# Fitting a minibinder to a helical surface of cell wall mannoprotein 1

How does a small protein grip a surface where oily and polar side chains lie side by side? That is the problem posed by this site on cell wall mannoprotein 1 from Eurotiales. Its helices present leucine, isoleucine, valine and proline, which are favorable to bury, beside aspartate, threonine and asparagine, which need new hydrogen-bond partners when water is displaced.

The target, possibly a single domain of the protein: MLPNTVTALVLSFSLVAAGPIVKRSVLTDLTTIGNDLTTLQKDITGWDGSVLSAIPLLGDVTNVENAIKTAINDTDASAPFGASDSTSVTNEVLTLEPQITTTLNDLVQKEPQVAAIGYTSQVQSSLTTLKNLTDQLTSALESKATSSDASTIANATTSIDAAFSSAIAAF

The starting minibinder, 76 residues long: MSEFVKSMEEALENGDLSKEELKEMIFKILRAFKDEGHFDHFDDNYYAAQQLLKSRSSDQLINMLRQLIEEFKEAQ

Predicted starting complex, target first:
């Protein structure tokens, strides 16, 4: 079927690439969360308070939720992280921490506009869902990380939970 | 465009719209916003709007439609 040279090259490349596929999936998932948070934050800050422009915001929230769910599933399916992979995952969590807290603060700044269109209960419900998903993700990452990195992730989680609790209380 | 707004307002005042009819009216006004350059990337946001409307009660859809009609009038 395939030429001997092409088959041997493909098999050799595949064996090299087959290593930490689950680890690359988790890192990619965390990057996707960060990209989706950037989009959400941009749309929050640009929101003029209209119902029309709120529709993309709700889409952005759904995208963040789905990205977190994918990351939870891939983390649960992963073998425990080796030391290098544990460091990489932990660094991504430390990058996400300020993105999450800044986005939540930006949303709180818009509370008067949310109240003006009558959507405070919807926002509070979405924040509660996002908090629960985020806690599930960090718990899953802690279970796969080294003990030292799990402590770092737990500290970041405390900060993130405080920001979620404050934002939920604001609505 | 005044006839479009009057038609939408009259349909709402009759008060006998099903949820599917309310969703259809919401998409009609979103299309009108797009045609006037006030809702770019309509196709990109169509799925998000469908998911949002899926879980709404009739009262929520009525309120949303009223808010969109007023925003459309202000954009004229």

All structures and changes in binding described here are computed, not measured. Each candidate is made from the working design, the best so far, and compared with it.

## The hydrophobic patch and its rim

The first candidate combines L52->M in binder helix 3 with L68->V in helix 4. Binder L52 rests against target L58, and binder L68 against target V51 and L52 (both chains have a leucine numbered 52). The candidate ranks far lower and is dropped. It yields no reliable model of the complex, so contacts cannot explain the result. A more flexible methionine or a shorter valine might loosen the packing, but their effects cannot be separated.

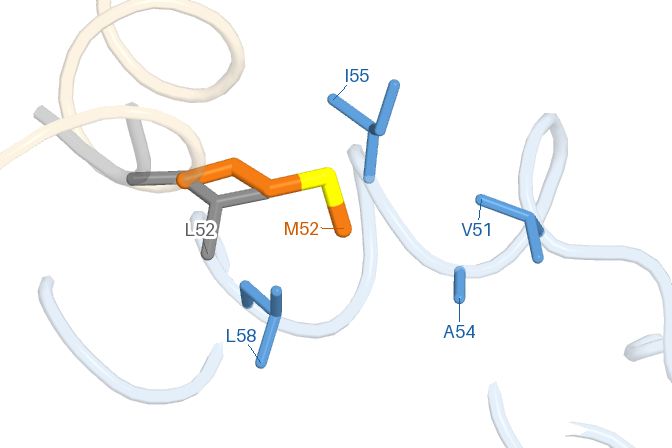
L52->M overlaid on the earlier pose near target V51, I55 and L58, with the old side chain gray, the new one orange and target residues blue. In every panel, a dashed line is a polar contact in that particular model; the text follows the consensus of the predictions, so the two can differ.

Next come A48->P in helix 3 and R56->L in a loop, where neither original residue keeps steady contact with the target. Computed binding goes up, and both substitutions enter the working design. Binder P48 lies against target G59 and T62, while L56 finds no steady partner; binder M64 also trades target I55 for Y119. Glycine leaves a hollow on a helix surface that a compact proline ring could fill, although this pair alone cannot assign the credit.

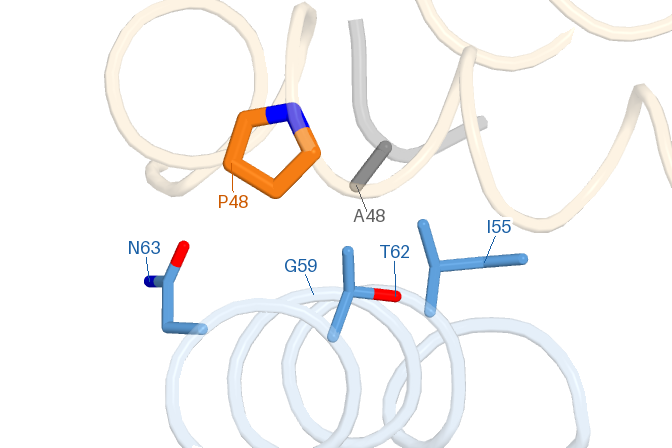
A48->P with target I55, G59, T62 and N63.

Q60->E puts a negative charge on a helix 4 residue that only grazes target Q122. The ranking is essentially unchanged, and the working design keeps Q60. Glutamate brushes Q122 just as lightly, which suggests that the position is too peripheral for this charge to matter.

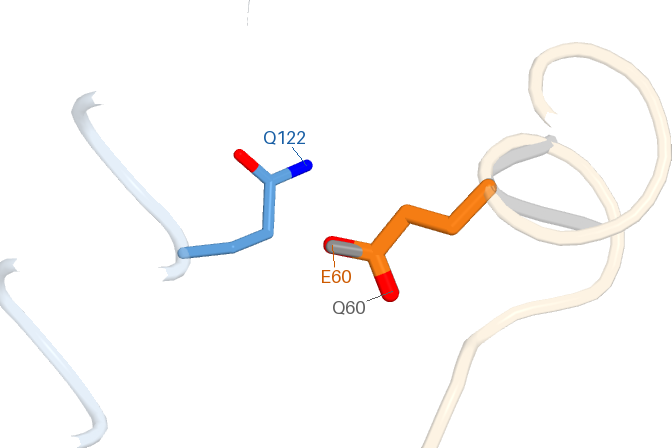
Q60->E beside target Q122.

Another candidate pairs Q60->H, at that same glancing contact, with E71->Y. Binder E71 sits against target S50 and V51 and hydrogen-bonds to the backbone of target V51 and L52. The calculation strongly disfavors the pair, and neither is kept. No dependable pose emerges to show why. A carboxylate is well suited to the exposed backbone NH groups at the start of a helix, and tyrosine probably cannot take over that role, though the histidine may contribute too.

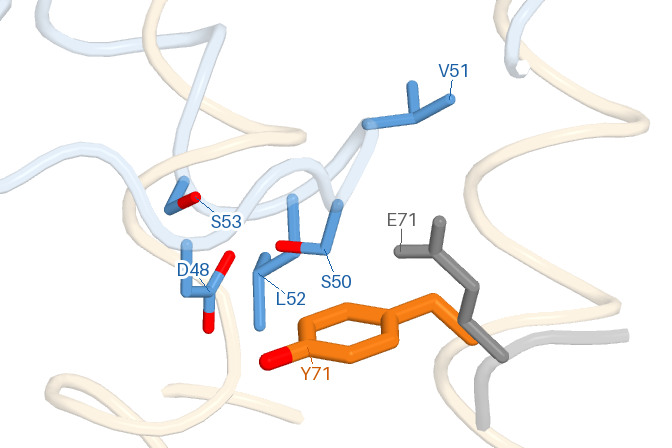
E71->Y overlaid on the earlier pose, near target S50, V51 and L52.

## Along the target helix from V51 to N63

L52->F places an aromatic ring where the binder's leucine touches target L58. This candidate is predicted to bind more tightly and becomes the working design. F52 retains L58 and also reaches target Y119 and Q122, so the broader side chain plausibly covers surface that leucine leaves open. Elsewhere, binder N45 gains contact with target I55 and a hydrogen bond to the G59 backbone, while binder L30 loses its contact with I55 and binder Q67 loses hydrogen bonds.

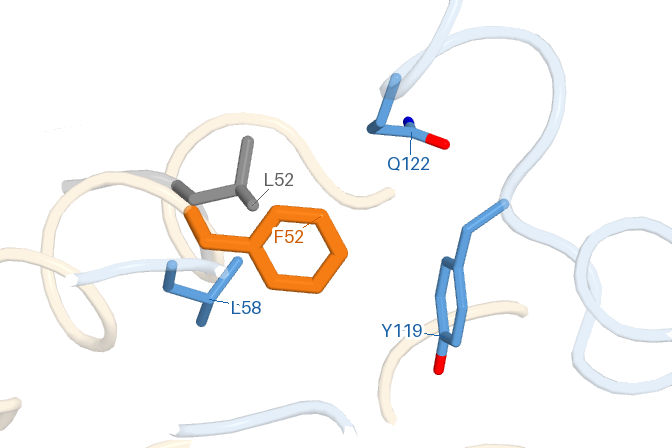
L52->F with target L58, Y119 and Q122, the old binder superimposed on the new pose.

F39->I and E71->D are tried together. Binder F39, in a loop, covers target L52 and I55, and E71 still holds the backbone of target V51 and L52. Computed binding goes down sharply, so the pair is discarded. Binder I39 touches only target L52, and D71 merely skims S50 and L52 without the hydrogen bonds. Aspartate has the same charge but is one methylene shorter, so reach seems to matter, although lost aromatic packing may share the blame.

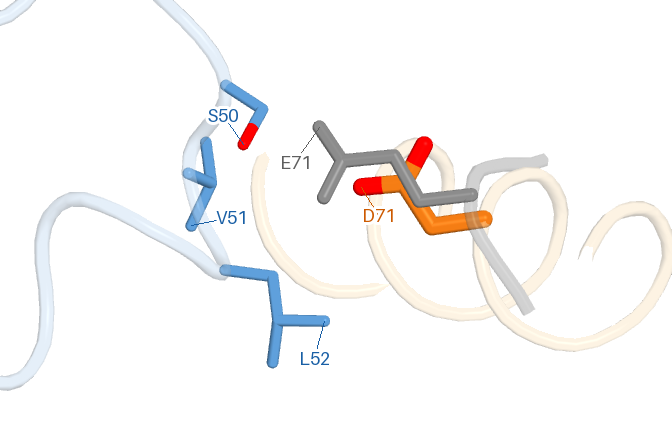
E71->D with target S50, V51 and L52.

The next candidate carries N45->Q and L53->M, both in helix 3. Binder N45 touches target I55 and hydrogen-bonds to the G59 backbone, whereas L53 has no stable contact. It ranks higher, and both substitutions are carried forward. Q45 now lies on target P56 and hydrogen-bonds to D60, and M53 lightly brushes target I55 and L58. Binder P48 gives up target L58 but gains N63 and a hydrogen bond from its own backbone to T62, while F52 leaves target Y119. The longer amide may let helix 3 settle more favorably, but neither substitution is tested alone.

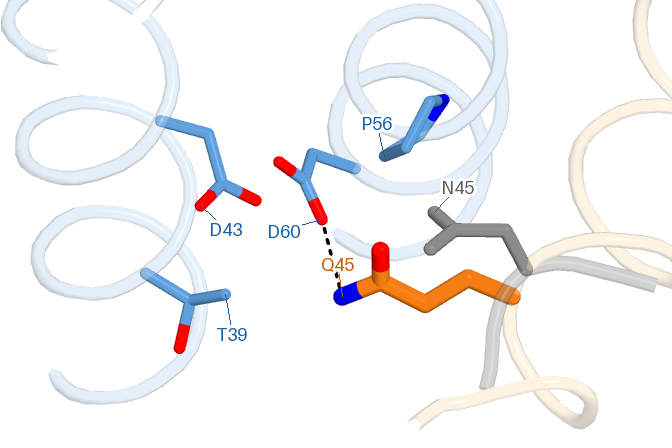
N45->Q with target T39, D43, P56 and D60, the old binder superimposed on the new pose.

P48->N replaces the proline that meets target G59, T62 and N63. The candidate is predicted to bind more weakly, and proline stays. N48 contacts only target L58, while binder Q51 loses target T62 and F52 loses target V61. Because the losses spread to neighbors, the ring probably helps seat this whole stretch of helix.

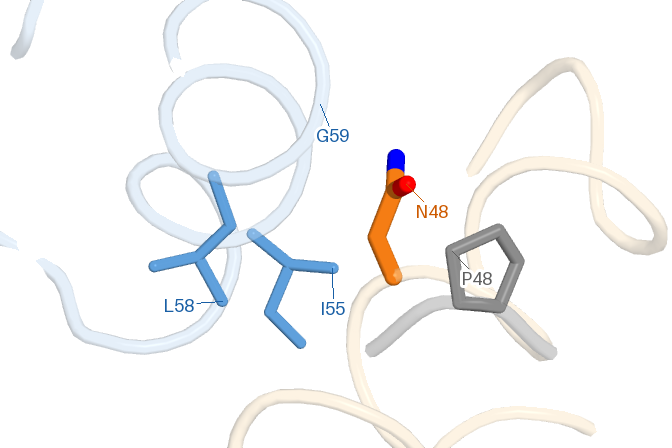
P48->N with target I55, L58 and G59, the old binder superimposed on the new pose.

F52->W enlarges the binder ring that now rests on target L58 and V61. Computed binding holds about level, so F52 remains. Tryptophan keeps both contacts, adds target Q122 and hydrogen-bonds to S126. There appears to be room for a larger aromatic group, but the new bond may only repay the cost of removing water from its partners.

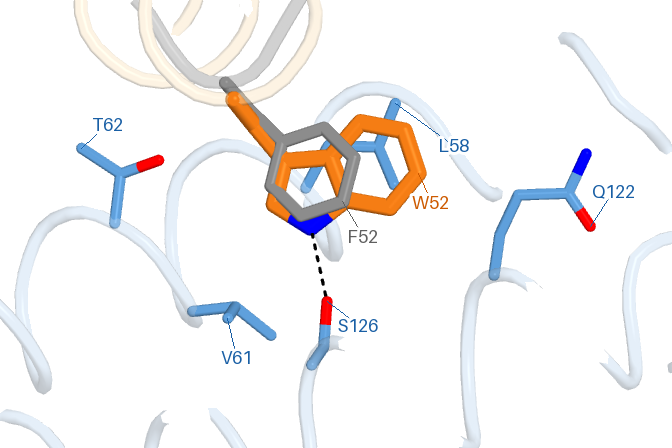
F52->W among target L58, V61, T62, Q122 and S126.

L17->A changes a binder loop residue with no steady target contact, and the accompanying Q45->Y replaces the partner of target P56 and D60. This candidate ranks lower and is set aside. Y45 lies against target I55 and P56 but makes no bond to D60, and binder P48 loses its hold on target T62. Giving up these polar interactions is a likely cost, though alanine could also affect the binder's own fold.

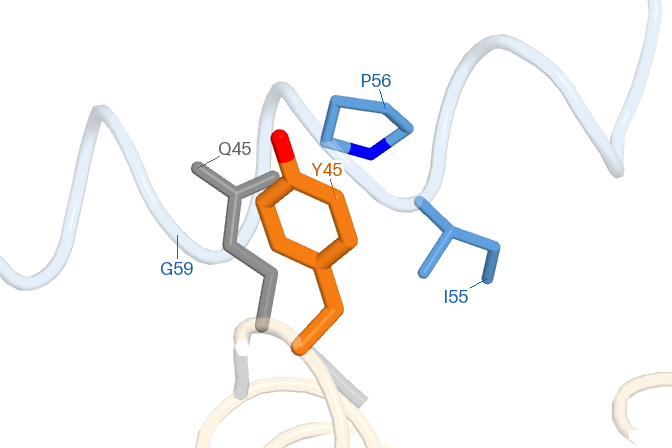
Q45->Y with target I55, P56 and G59, the old binder superimposed on the new pose.

P48->A and F52->L together restore starting residues, replacing the proline on target G59, T62 and N63 and the phenylalanine on target L58 and V61. Predicted binding is far weaker, and the working design stands. Binder A48 only skims the target, L52 reaches just target L58, and Q51 loses target T62. Helix 3 seems to be deprived of support on successive turns.

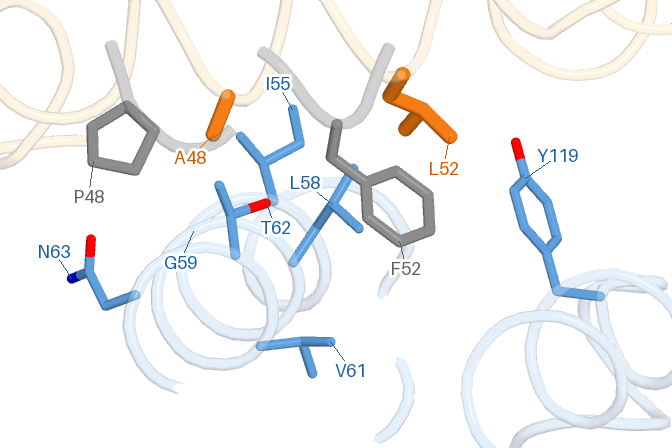
P48->A and F52->L with target L58, G59, V61, T62 and N63.

## The aliphatic surface around target I55 and L58

L17->A, away from the interface, is now paired with F39->I, whose phenylalanine spans target L52, I55 and P56. The calculation disfavors this candidate, and it is not kept. Isoleucine again touches only target L52, and binder P48 loses target T62 and N63. A short, branched side chain apparently cannot span what the ring does. Both candidates containing I39 rank lower, but each has another substitution, so the evidence is only suggestive.

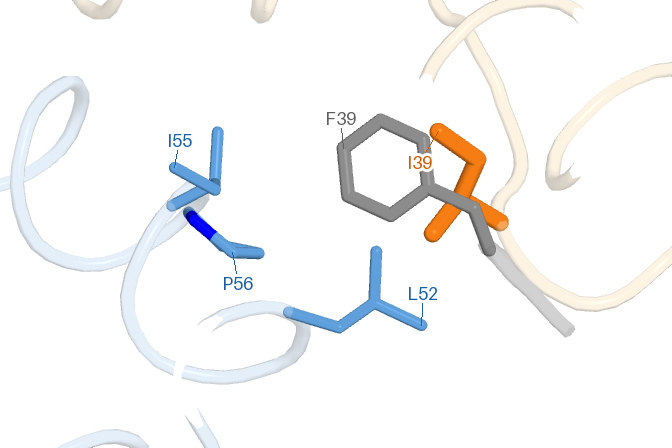
F39->I with target L52, I55 and P56.

F52->I exchanges the binder ring on target L58 and V61 for a beta-branched side chain. It ranks far lower, and phenylalanine is retained. I52 contacts only L58, and binder P48 again parts from target T62 and N63. Since phenylalanine outranks both leucine and isoleucine, and tryptophan matches it, this position seems to need aromatic breadth as well as hydrophobicity.

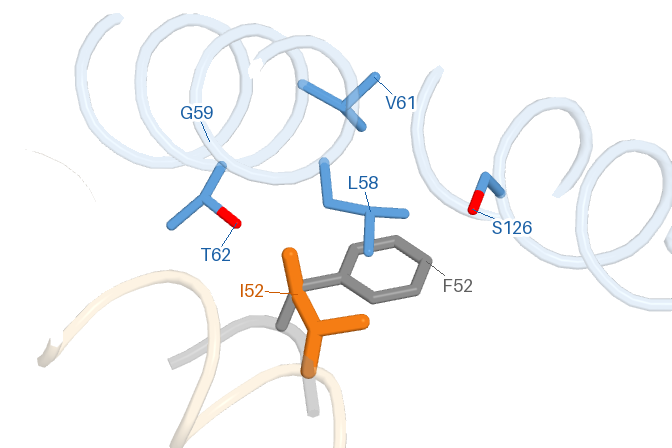
F52->I with target L58, G59, V61, T62 and S126.

In helix 4, L68->F puts a ring where the binder's leucine meets target V51 and L52. Computed binding goes down, so L68 stays. F68 keeps those partners and adds target I55, but the binder shifts, with L30 losing I55 and P48 losing target T62. Extra bulk here probably pushes other parts of the interface out of place.

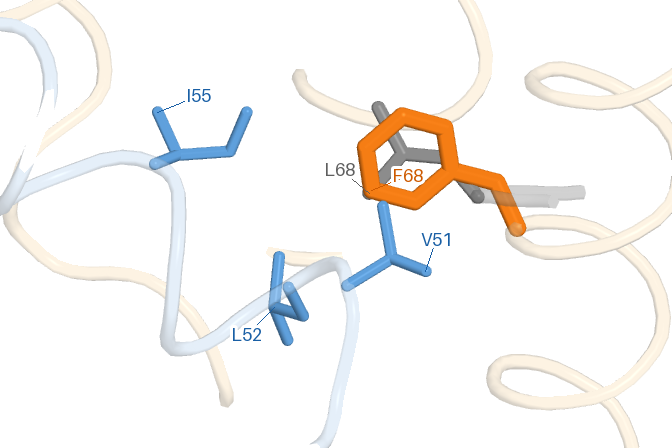
L68->F with target V51, L52 and I55.

## The flanks at target T62 and I117

P48->A, this time alone, removes the binder ring from target G59, T62 and N63. The candidate is predicted to bind more weakly and is not adopted. Like asparagine, alanine touches only target L58, and binder Q51 and F52 lose target T62 and V61 respectively. This isolates a contribution from proline, most likely through its shape. The drop is smaller than when F52->L accompanies it, consistent with both positions mattering.

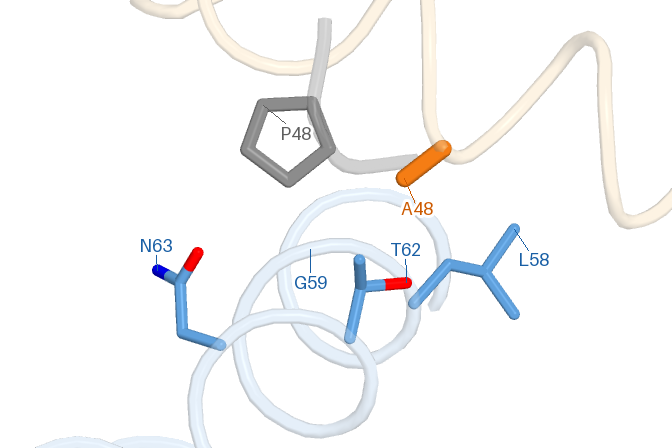
P48->A with target L58, G59, T62 and N63.

F42->Y alters a binder loop residue without a steady target partner, and comes with Q67->H. Binder Q67 touches target V51 and hydrogen-bonds to Y119 and the I117 backbone. The candidate ranks about the same, leaving the working design as it is. Y42 still has no steady contact, and H67 rests on target V51 and I117 without those bonds. New packing, including binder Q45 on target I55 and P48 on L58, may offset the losses.

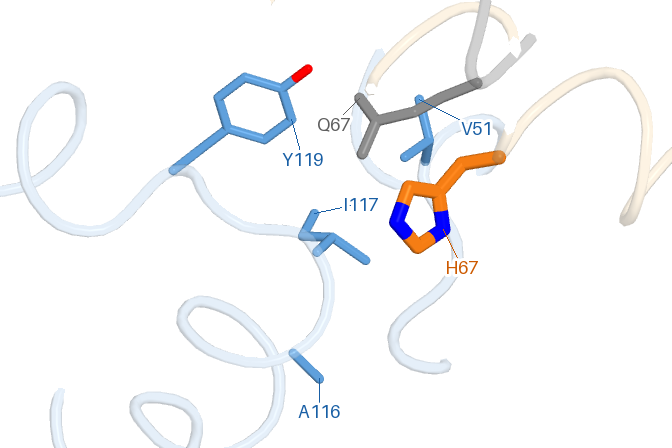
Q67->H with target V51, A116, I117 and Y119.

## The interface as a whole

The best design carries N45->Q, A48->P, L52->F, L53->M and R56->L, and it ranks far higher than the start, with a confidently predicted interface.

Its sequence: MSEFVKSMEEALENGDLSKEELKEMIFKILRAFKDEGHFDHFDDQYYPAQQFMKSLSSDQLINMLRQLIEEFKEAQ

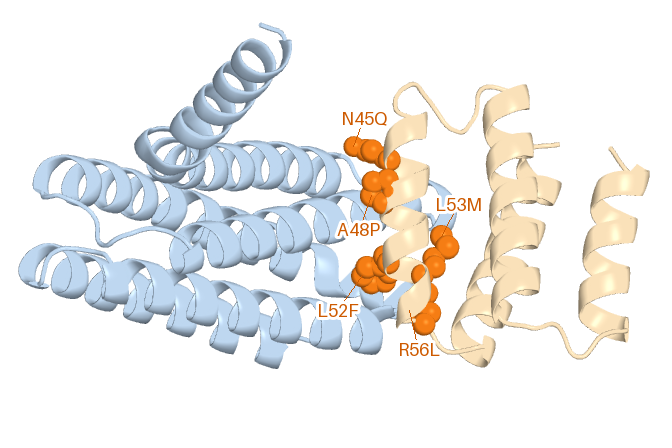
The whole final complex, with the target pale blue, the binder pale orange and side chains that differ from the start as orange spheres.

The predictions favor a binder that covers target V51, L52, I55 and P56 with hydrophobic side chains, here L30, F33, F39 and L68. The clearest preferences are in binder helix 3: proline at 48 against target G59 and T62, and phenylalanine or tryptophan at 52 over target L58 and V61. Polar residues border this core, with binder E71 reaching the target backbone, Q45 bonding to target D60 and Q51 to target N66. Support for F39, Q45 and E71 comes only from paired substitutions, and L30, F33 and Q51 are never varied. Binder positions 60 and 67 appear to tolerate glutamate and histidine respectively.

The calculation disfavors leucine or isoleucine at 52, alanine or asparagine at 48 and phenylalanine at 68, and probably also isoleucine at 39, tyrosine at 45 and aspartate or tyrosine at 71. Overall, it favors side chains sized to their own part of the surface, so that helix 3 stays seated against the target.